A leucine on a helix near the C-terminus of UPF0235 protein A4E68_00858, from Thermodesulfobacteriota, marked the site, where that helix lay beside the target's N-terminal strand. The binder was a 124-residue nanobody. All structures and effects of mutations described here were computed, not measured.

Target sequence: MPTLTVRETDRGVAFQIRVLPRSSRCELAGLHGDALKIRITAPPVEGRANEECIRFLSSLLNVKKSDVAIAAGQKSKNKRVTVAGLTPGDILRAIPENFHDGE

Starting nanobody: QVQLQESGGGLVQAGGSLRLSCAASGRTSIINIMGWFRQAPGKEREFVATVAISSDVMVYADFVKGRFTLSRDNAKNMVYLQMNSLKPEDTAVYYCGAGPSRPPTSGASGFDYWGQGTQVTVSS

Backbone model:
């Protein structure tokens, strides 16, 4: 069963995401390994994908864009994200009920 | 009303393993989250691992580092914590917690029901 590992940090939380670019819409797409899978519409080049991830996550988690950072994997589909001011419980609440791994 | 009963604690040498169990009974249909917390003497109760029941998303504290695995047996209303590669700093009373719905933002605050705790002691 896939899981999501969320670290508590001094300032908030950290976790992994797996980005699927060039999708028809931005949305949560389940879990992939230990990562939260996210579809985005931006192409997988330059900073566009990262900016869209930050925008999507800040909206999903109801935090400011400045609270969300790509801490590692800026040029990779596999990214480490940090979010200031949240707990692991906040991440659990943001995942929809009956959430299943998508294609 | 929900009752939680932990079991499986004990004394073990560093590097060893223990499996904790938590049985939920009573009005279990209201439980939306379950998890494990621990408290060492003189310290605050700290988060170990939590599962959201409806989504099966499992969240672990950073110090776990893959050493502990949370699992469920829905037919028996059981949650388990398999603890491997135990270290002396893992010594604590381990509490099973459960909550009825989406909790507030911090630590243990979303957990309305608690067991009595089970002692885990890791020597040397």
């Amino acid at each position: 069963m896939p899981t999501l590992t969320v670290r508590e940090t001094d300032r908030g939380v950290a976790f992994q995401i797996r980005v699927l670019p060039r999708s028809s819409r931005c949305e949560l797409a389940g879990l992939h390994g230990d990562a939260l899978k996210i579809r985005i519409t931006a192409p997988p080049v330059e900073g566009r994908a990262n900016e869209e991830c930050i925008r999507f996550l800040s909206s999903l988690l109801n935090v400011k864009k400045s609270d969300v950072a790509i801490a590692a994997g800026q040029k990779s589909k596999n990214k480490r994200v940090t979010v200031a001011g949240l707990t692991p419980g906040d991440i659990l609440r943001a995942i929809p009920e009956n959430f299943h791994d998508g294609e | 009303q929900v009752q939680l009963q932990e079991s499986g604690g004990g004394l073990v040498q560093a590097g060893g393993s223990l499996r904790l169990s938590c049985a939920a009974s009573g009005r279990t249909s209201i439980i939306n989250i379950m998890g494990w917390f621990r408290q060492a003497p003189g310290k605050e109760r700290e988060f170990v691992a939590t599962v959201a029941i409806s989504s099966d998303v499992m969240v672990y504290a950073d110090f776990v580092k893959g050493r502990f695995t949370l699992s469920r047996d829905n037919a028996k209303n059981m949650v388990y914590l398999q603890m491997n590669s135990l270290k002396p700093e893992d010594t604590a009373v381990y509490y099973c917690g459960a909550g009825p719905s989406r909790p507030p933002t911090s630590g243990a605050s979303g957990f309305d029901y608690w067991g009595q705790g089970t002692q885990v002691t890791v020597s040397s």

Numbering is sequential along each chain and follows no antibody scheme. In the starting model, the binder's CDR2 spanned strand and helix: Met58 paired backbones with the target's Leu4, while Val57 and Val59 rested against the target's Leu92. Each trial was made on the best design so far, called the template.

The first trial changed proline 103 to leucine and glycine 107 to asparagine, both in CDR3, and the binder was predicted to stick far less tightly. The proline had leaned on the target's Arg93, and the glycine had grazed its Thr87. The variant had no reliable pose. Either mutation could have reshaped the loop, since proline restricts a backbone and glycine frees it.

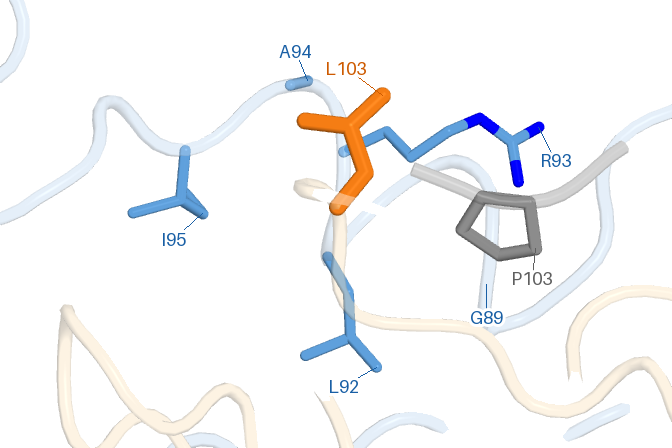
Proline 103 to leucine, with the variant laid onto the earlier pose, the old side chain in gray, the new in orange, and target residues including Leu92 and Arg93 in blue. Dashes in these pictures mark polar contacts in a single prediction; the discussion ignores those that don't recur across predictions.

The methionine 58 to leucine variant, in CDR2, lost predicted affinity. Besides its backbone pairing, Met58 had lain against the target's Thr3. A branched side chain may have fitted there less easily, but the variant's placement was too uncertain to tell.

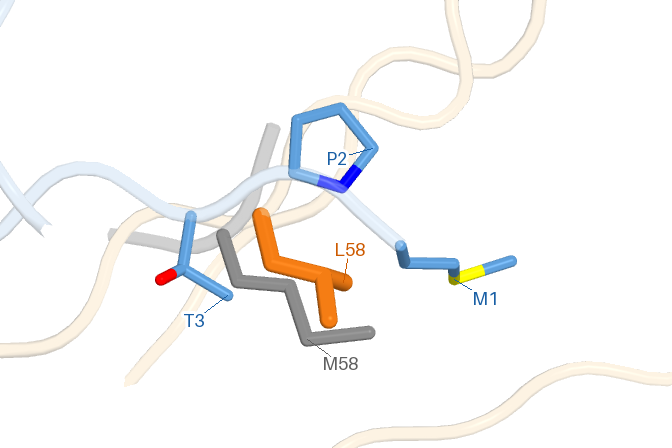
Methionine 58 to leucine, beside the target's Met1, Pro2 and Thr3.

Changing serine 55 to methionine, also in CDR2, greatly weakened predicted binding. The serine had only brushed the target's Pro96, Asn98 and Phe99. No convincing complex emerged, perhaps because the loop, as it then stood, could not accommodate the longer side chain.

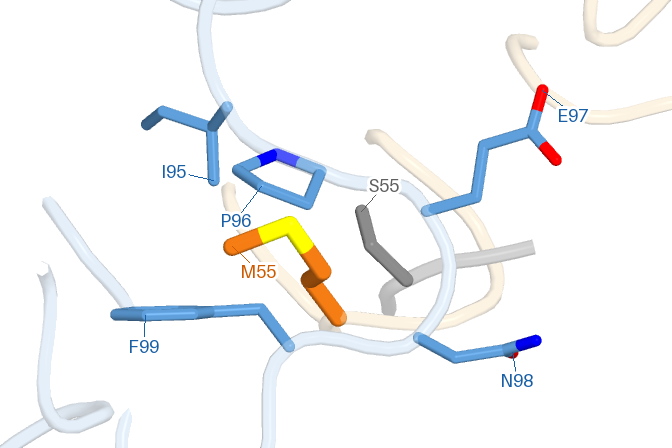
Serine 55 to methionine, with the target's loop from Ile95 to Phe99.

Mutating valine 57 to isoleucine made the modelled binder hold less tightly. This CDR2 valine had sat against the target's Leu92 and Ile95. Isoleucine would ordinarily suit such hydrophobic neighbours, and without a dependable pose the loss went unexplained. The starting design remained the template.

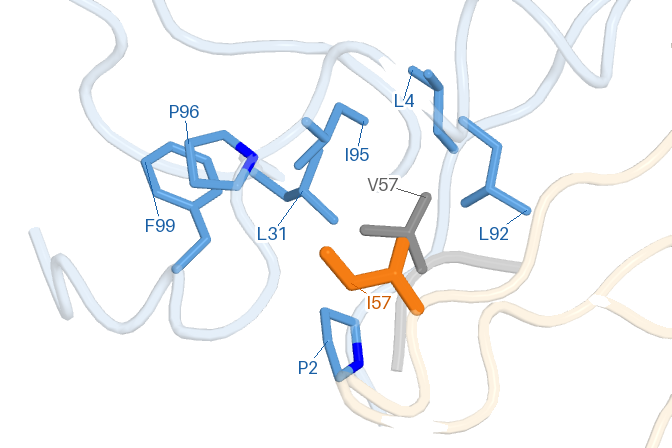
Valine 57 to isoleucine, among target residues including Leu4, Leu92 and Ile95.

The variant combining serine 55 to methionine with aspartate 56 to asparagine gained predicted affinity and became the template. Asp56 had scarcely reached the target's Met1 and Pro2. Asn56 hydrogen-bonded to the target's Pro2 backbone and Thr3, packed against that threonine, and paired backbones with its Leu4. Met55 settled on the target's Ile95. Elsewhere, the binder's Arg102 gained a hydrogen bond to the target's Leu92 backbone and a salt bridge to its Glu97, while the binder's Ser54 lost its packing on that glutamate.

Since Met55 alone had been harmful, the asparagine evidently made the difference, probably because an amide can donate hydrogen bonds that a carboxylate cannot. Whether the methionine now helped was not separately tested.

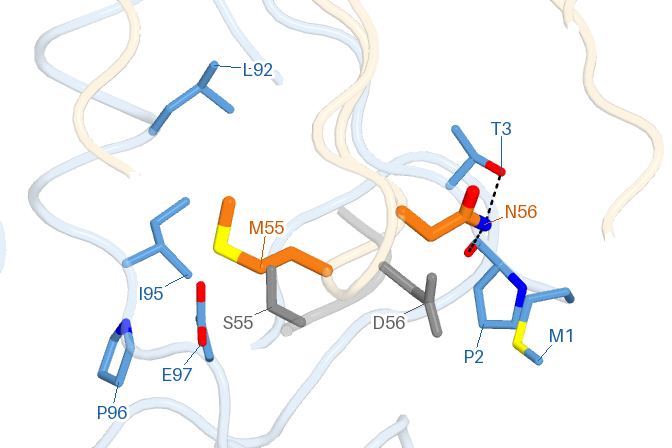
Aspartate 56 to asparagine and serine 55 to methionine, with target residues including Pro2, Thr3 and Ile95.

Changing asparagine 56 to serine sharply weakened computed binding, and no trustworthy pose remained. Serine is polar too, but was presumably too short to reproduce the amide's hydrogen bonds with the target's Pro2 and Thr3.

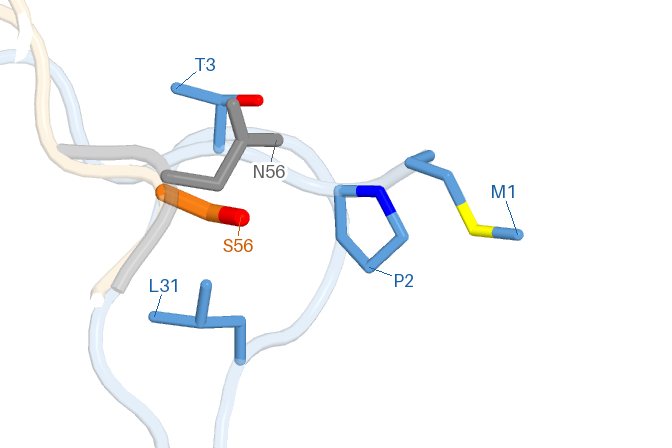
Asparagine 56 to serine, near the target's Met1, Pro2, Thr3 and Leu31.

Valine 57 to isoleucine, tried on the current template, was predicted to tighten binding and was carried forward. The valine had touched the target's Leu4 and Leu92; isoleucine kept both and reached its Ile95. The binder's Met55 gave up that same isoleucine, and its Asn56 gained packing on the target's Met1. This mutation had hurt the starting design, which suggests that the changes at positions 55 and 56 had seated the loop so that an extra methyl group became useful.

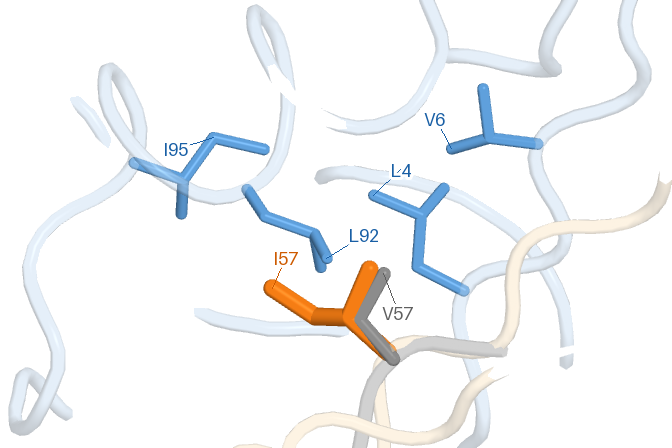
Valine 57 to isoleucine, with the target's Leu4, Val6, Leu92 and Ile95.

The proline 103 to histidine variant lost affinity in the prediction. The proline had only skimmed the target's helix, whereas histidine packed against its Arg93, and the binder's Pro104 came to rest on its Leu92. However, the binder's Arg102 lost its hydrogen bonds to the target's Leu92 and Ile95 backbones, and the Pro104 backbone lost its bond to Arg93. The proline's value probably lay in shaping CDR3 for its neighbours.

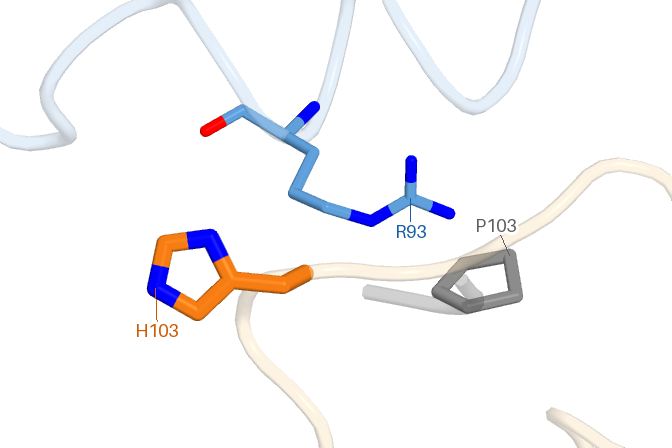
Proline 103 to histidine beside the target's Arg93, with the old binder laid onto the new pose.

Mutating proline 103 to tyrosine weakened modelled binding severely. The proline's light contact with the target's Gly89, Leu92 and Arg93 gave way to a complex that could not be placed reliably. This again fitted a need for a constrained backbone more than for bulk.

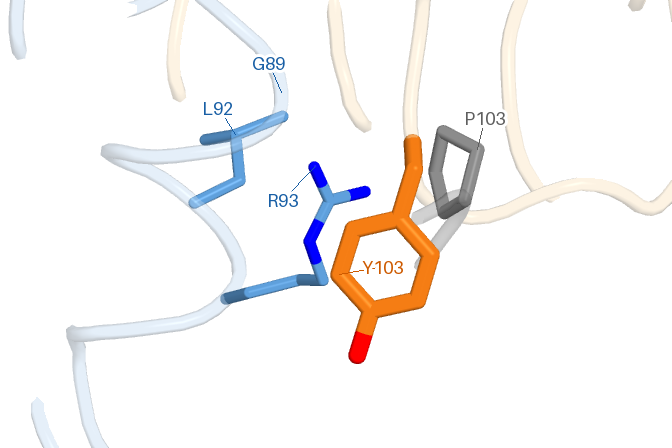
Proline 103 to tyrosine, with the target's Gly89, Leu92 and Arg93.

With valine 59 to glutamine, in CDR2, the binder was expected to stick much less tightly. The valine had nestled among the target's Val6, Pro88 and Leu92. No credible pose was found, plausibly because those hydrophobic side chains offered a polar amide nothing in exchange for shedding water.

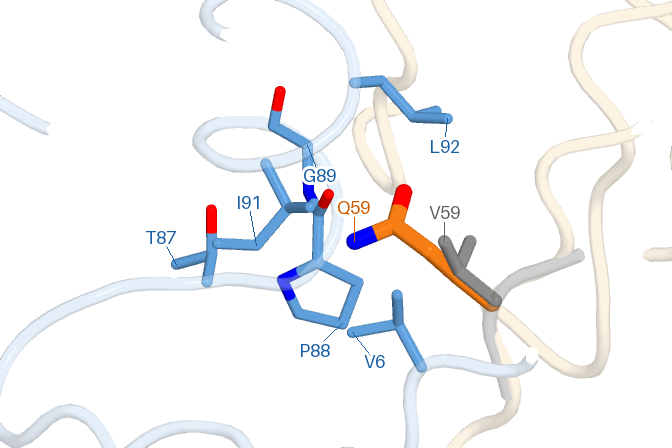
Valine 59 to glutamine, with the variant laid onto the earlier pose, near target residues including Val6, Pro88 and Leu92.

The isoleucine 57 to serine variant suffered a large loss of predicted affinity and had no well-defined pose. Isoleucine had bridged the target's Leu4, Leu92 and Ile95, a greasy surface that a small hydroxyl side chain would probably leave poorly covered.

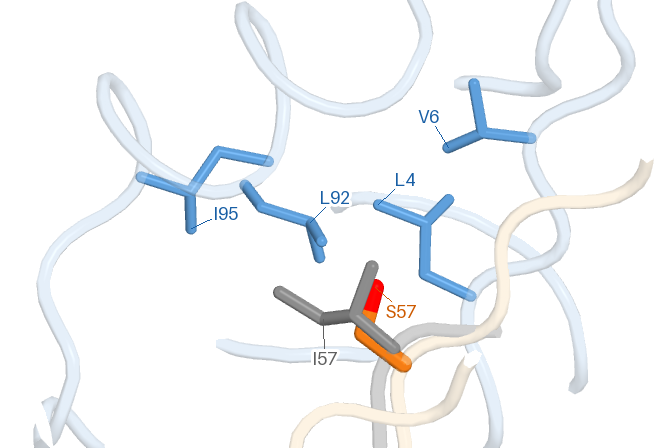
Isoleucine 57 to serine, with the variant laid onto the earlier pose, among the target's Leu4, Val6, Leu92 and Ile95.

Together, asparagine 56 to glycine and methionine 58 to leucine weakened predicted binding. Glycine kept the backbone pairing with the target's Leu4 but lost the asparagine's contacts with its Met1, Pro2 and Thr3. Leu58, like the methionine, touched the target's Thr3 and paired with its Leu4 and Val6. The binder's Met55 shifted from the target's Phe99 to its Ile95 and gained a backbone hydrogen bond to its His100. The missing amide was a likely cause, although Leu58 had earlier been harmful alone.

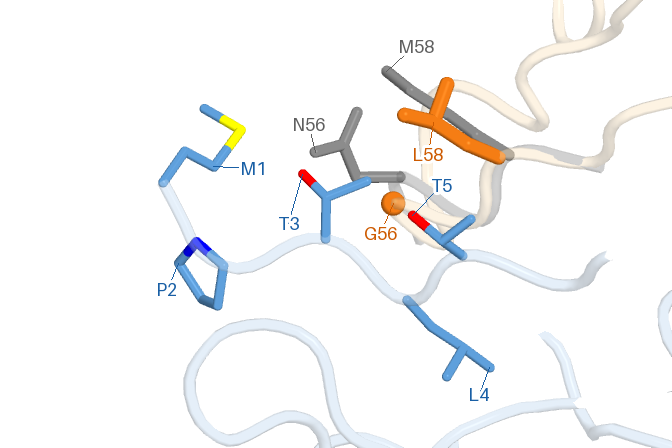
Asparagine 56 to glycine and methionine 58 to leucine, along the target's Met1 to Thr5.

Changing valine 59 to tyrosine made the computed grip far looser. Tyrosine still met the target's Val6, Pro88 and Leu92, and even added a hydrogen bond to that leucine's backbone, while the binder's Met55 lost the target's Phe99. These contacts hardly explained so large a drop; the ring may simply have been too big to sit comfortably.

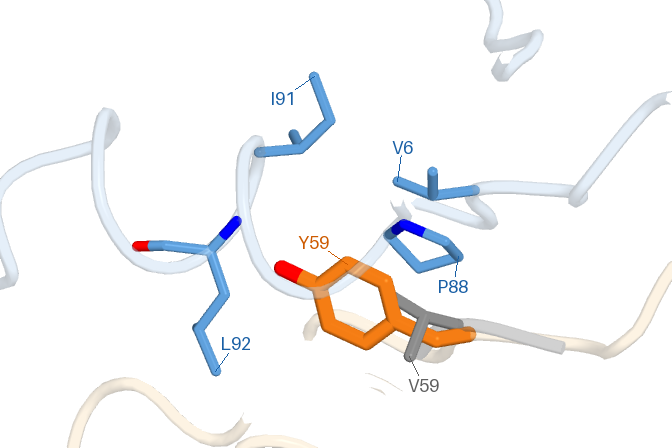
Valine 59 to tyrosine, with the target's Val6, Pro88, Ile91 and Leu92.

The serine 106 to methionine variant, in CDR3, gained modelled affinity and became the template. Serine had made only glancing contact with the target's Thr87, Pro88 and Gly89. Methionine lay against the target's Gly89 and Leu92, and the binder's Asn32 gained a hydrogen bond to the target's Glu97. A glycine leaves a helix surface open, and the flexible, nonpolar side chain probably used that room to extend the hydrophobic interface.

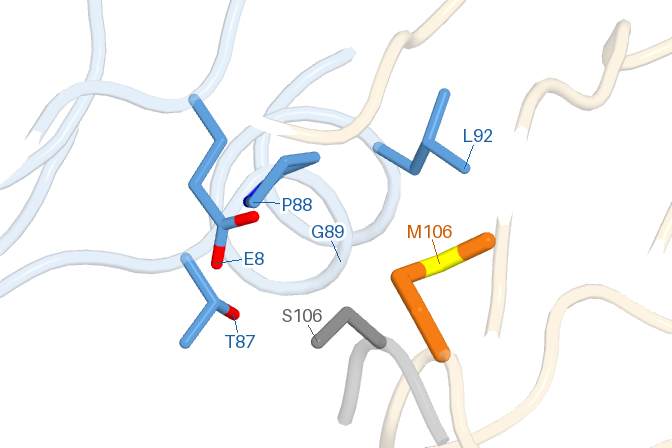
Serine 106 to methionine, with target residues including Pro88, Gly89 and Leu92.

Methionine 58 to histidine with proline 104 to glutamate left predicted binding about unchanged, and the template stayed as it was. His58 kept the packing on the target's Thr3 and the pairing with its Leu4 and Val6, and Glu104 kept the backbone bond to its Arg93. The binder's Ala52 and Met55 gained contact with the target's Leu92, while its Asn32, Met55 and Ile57 lost the target's Glu97, Leu31 and Ile95, respectively. Both mutated positions bonded through their backbones, which may explain the tolerance, though opposing effects could have cancelled.

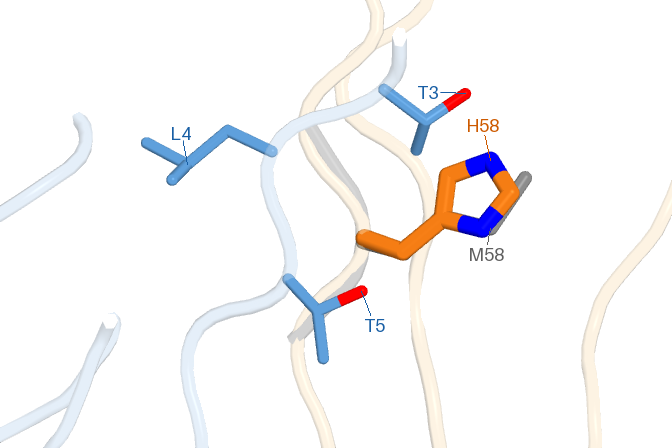
Methionine 58 to histidine, beside the target's Thr3, Leu4 and Thr5.

With isoleucine 33 to leucine, in CDR1, and asparagine 56 to threonine, the binder was predicted to hold far less tightly. Either residue at position 33 merely grazed the target's Leu92. Thr56 kept the packing on the target's Thr3 and the pairing with its Leu4, but lost the contact with its Met1 and the hydrogen bonds to its Pro2 and Thr3. That pointed to position 56, although the mutations were not separated.

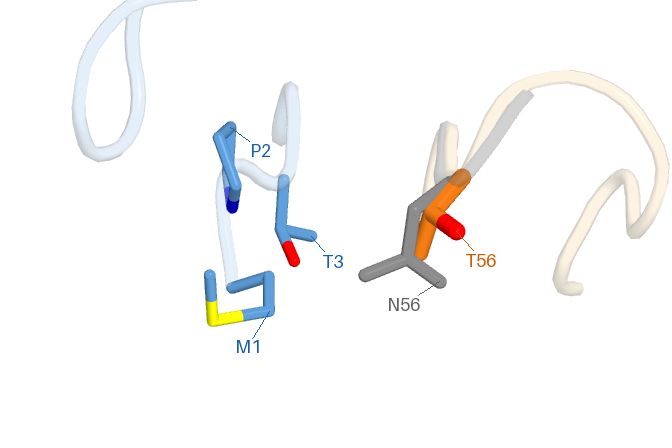
Asparagine 56 to threonine, with the target's Met1, Pro2 and Thr3.

The variant carrying isoleucine 57 to leucine and threonine 105 to isoleucine lost much of its predicted affinity. Ile57 had fitted against the target's Leu4, Leu92 and Ile95, while Thr105, in CDR3, had hardly touched its Arg93. Leucine's different branching may have spoiled the fit, but with no secure pose neither mutation could be singled out.

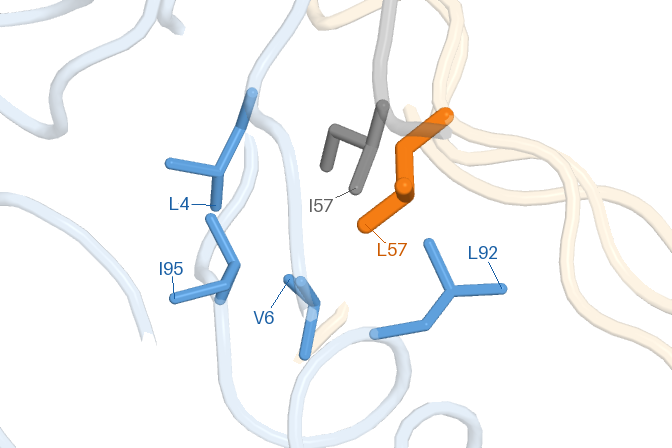
Isoleucine 57 to leucine, among the target's Leu4, Val6, Leu92 and Ile95.

The best design overall carried serine 55 to methionine, aspartate 56 to asparagine, valine 57 to isoleucine and serine 106 to methionine. It was predicted to bind far better than the starting nanobody, with a confidently modelled interface.

Final nanobody: QVQLQESGGGLVQAGGSLRLSCAASGRTSIINIMGWFRQAPGKEREFVATVAISMNIMVYADFVKGRFTLSRDNAKNMVYLQMNSLKPEDTAVYYCGAGPSRPPTMGASGFDYWGQGTQVTVSS

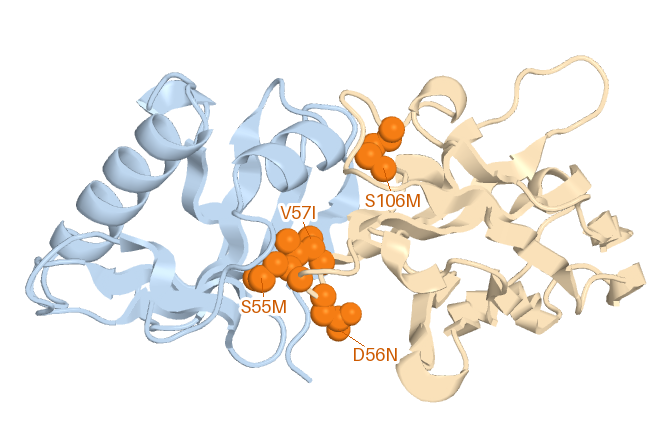
The whole final complex, with the target in pale blue, the binder in pale orange and the side chains that differ from the start as orange spheres.

Against this target, the predictions favored a binder that paired with the N-terminal strand while covering the hydrophobic surface around the target's Leu92. The binder's Asn56, Met58 and Tyr60 supplied backbone pairing along the target's Leu4, Val6 and Glu8. Position 56 also called for an amide, as designs with serine, threonine or glycine there all fell back. Positions 57 and 59 did best with beta-branched hydrophobic residues: valine at 59, and isoleucine at 57 once Met55 and Asn56 were present. Met55 lay against the target's C-terminal loop, but had been harmful beside Asp56.

In CDR3, the models favored Arg102 bonding to the target's backbone around the end of the helix, proline at 103, and methionine at 106 over the target's Gly89 and Leu92. They argued against polar side chains at 57 or 59, a bulky tyrosine at 59, and replacing Pro103, even where the substitute made new contacts of its own.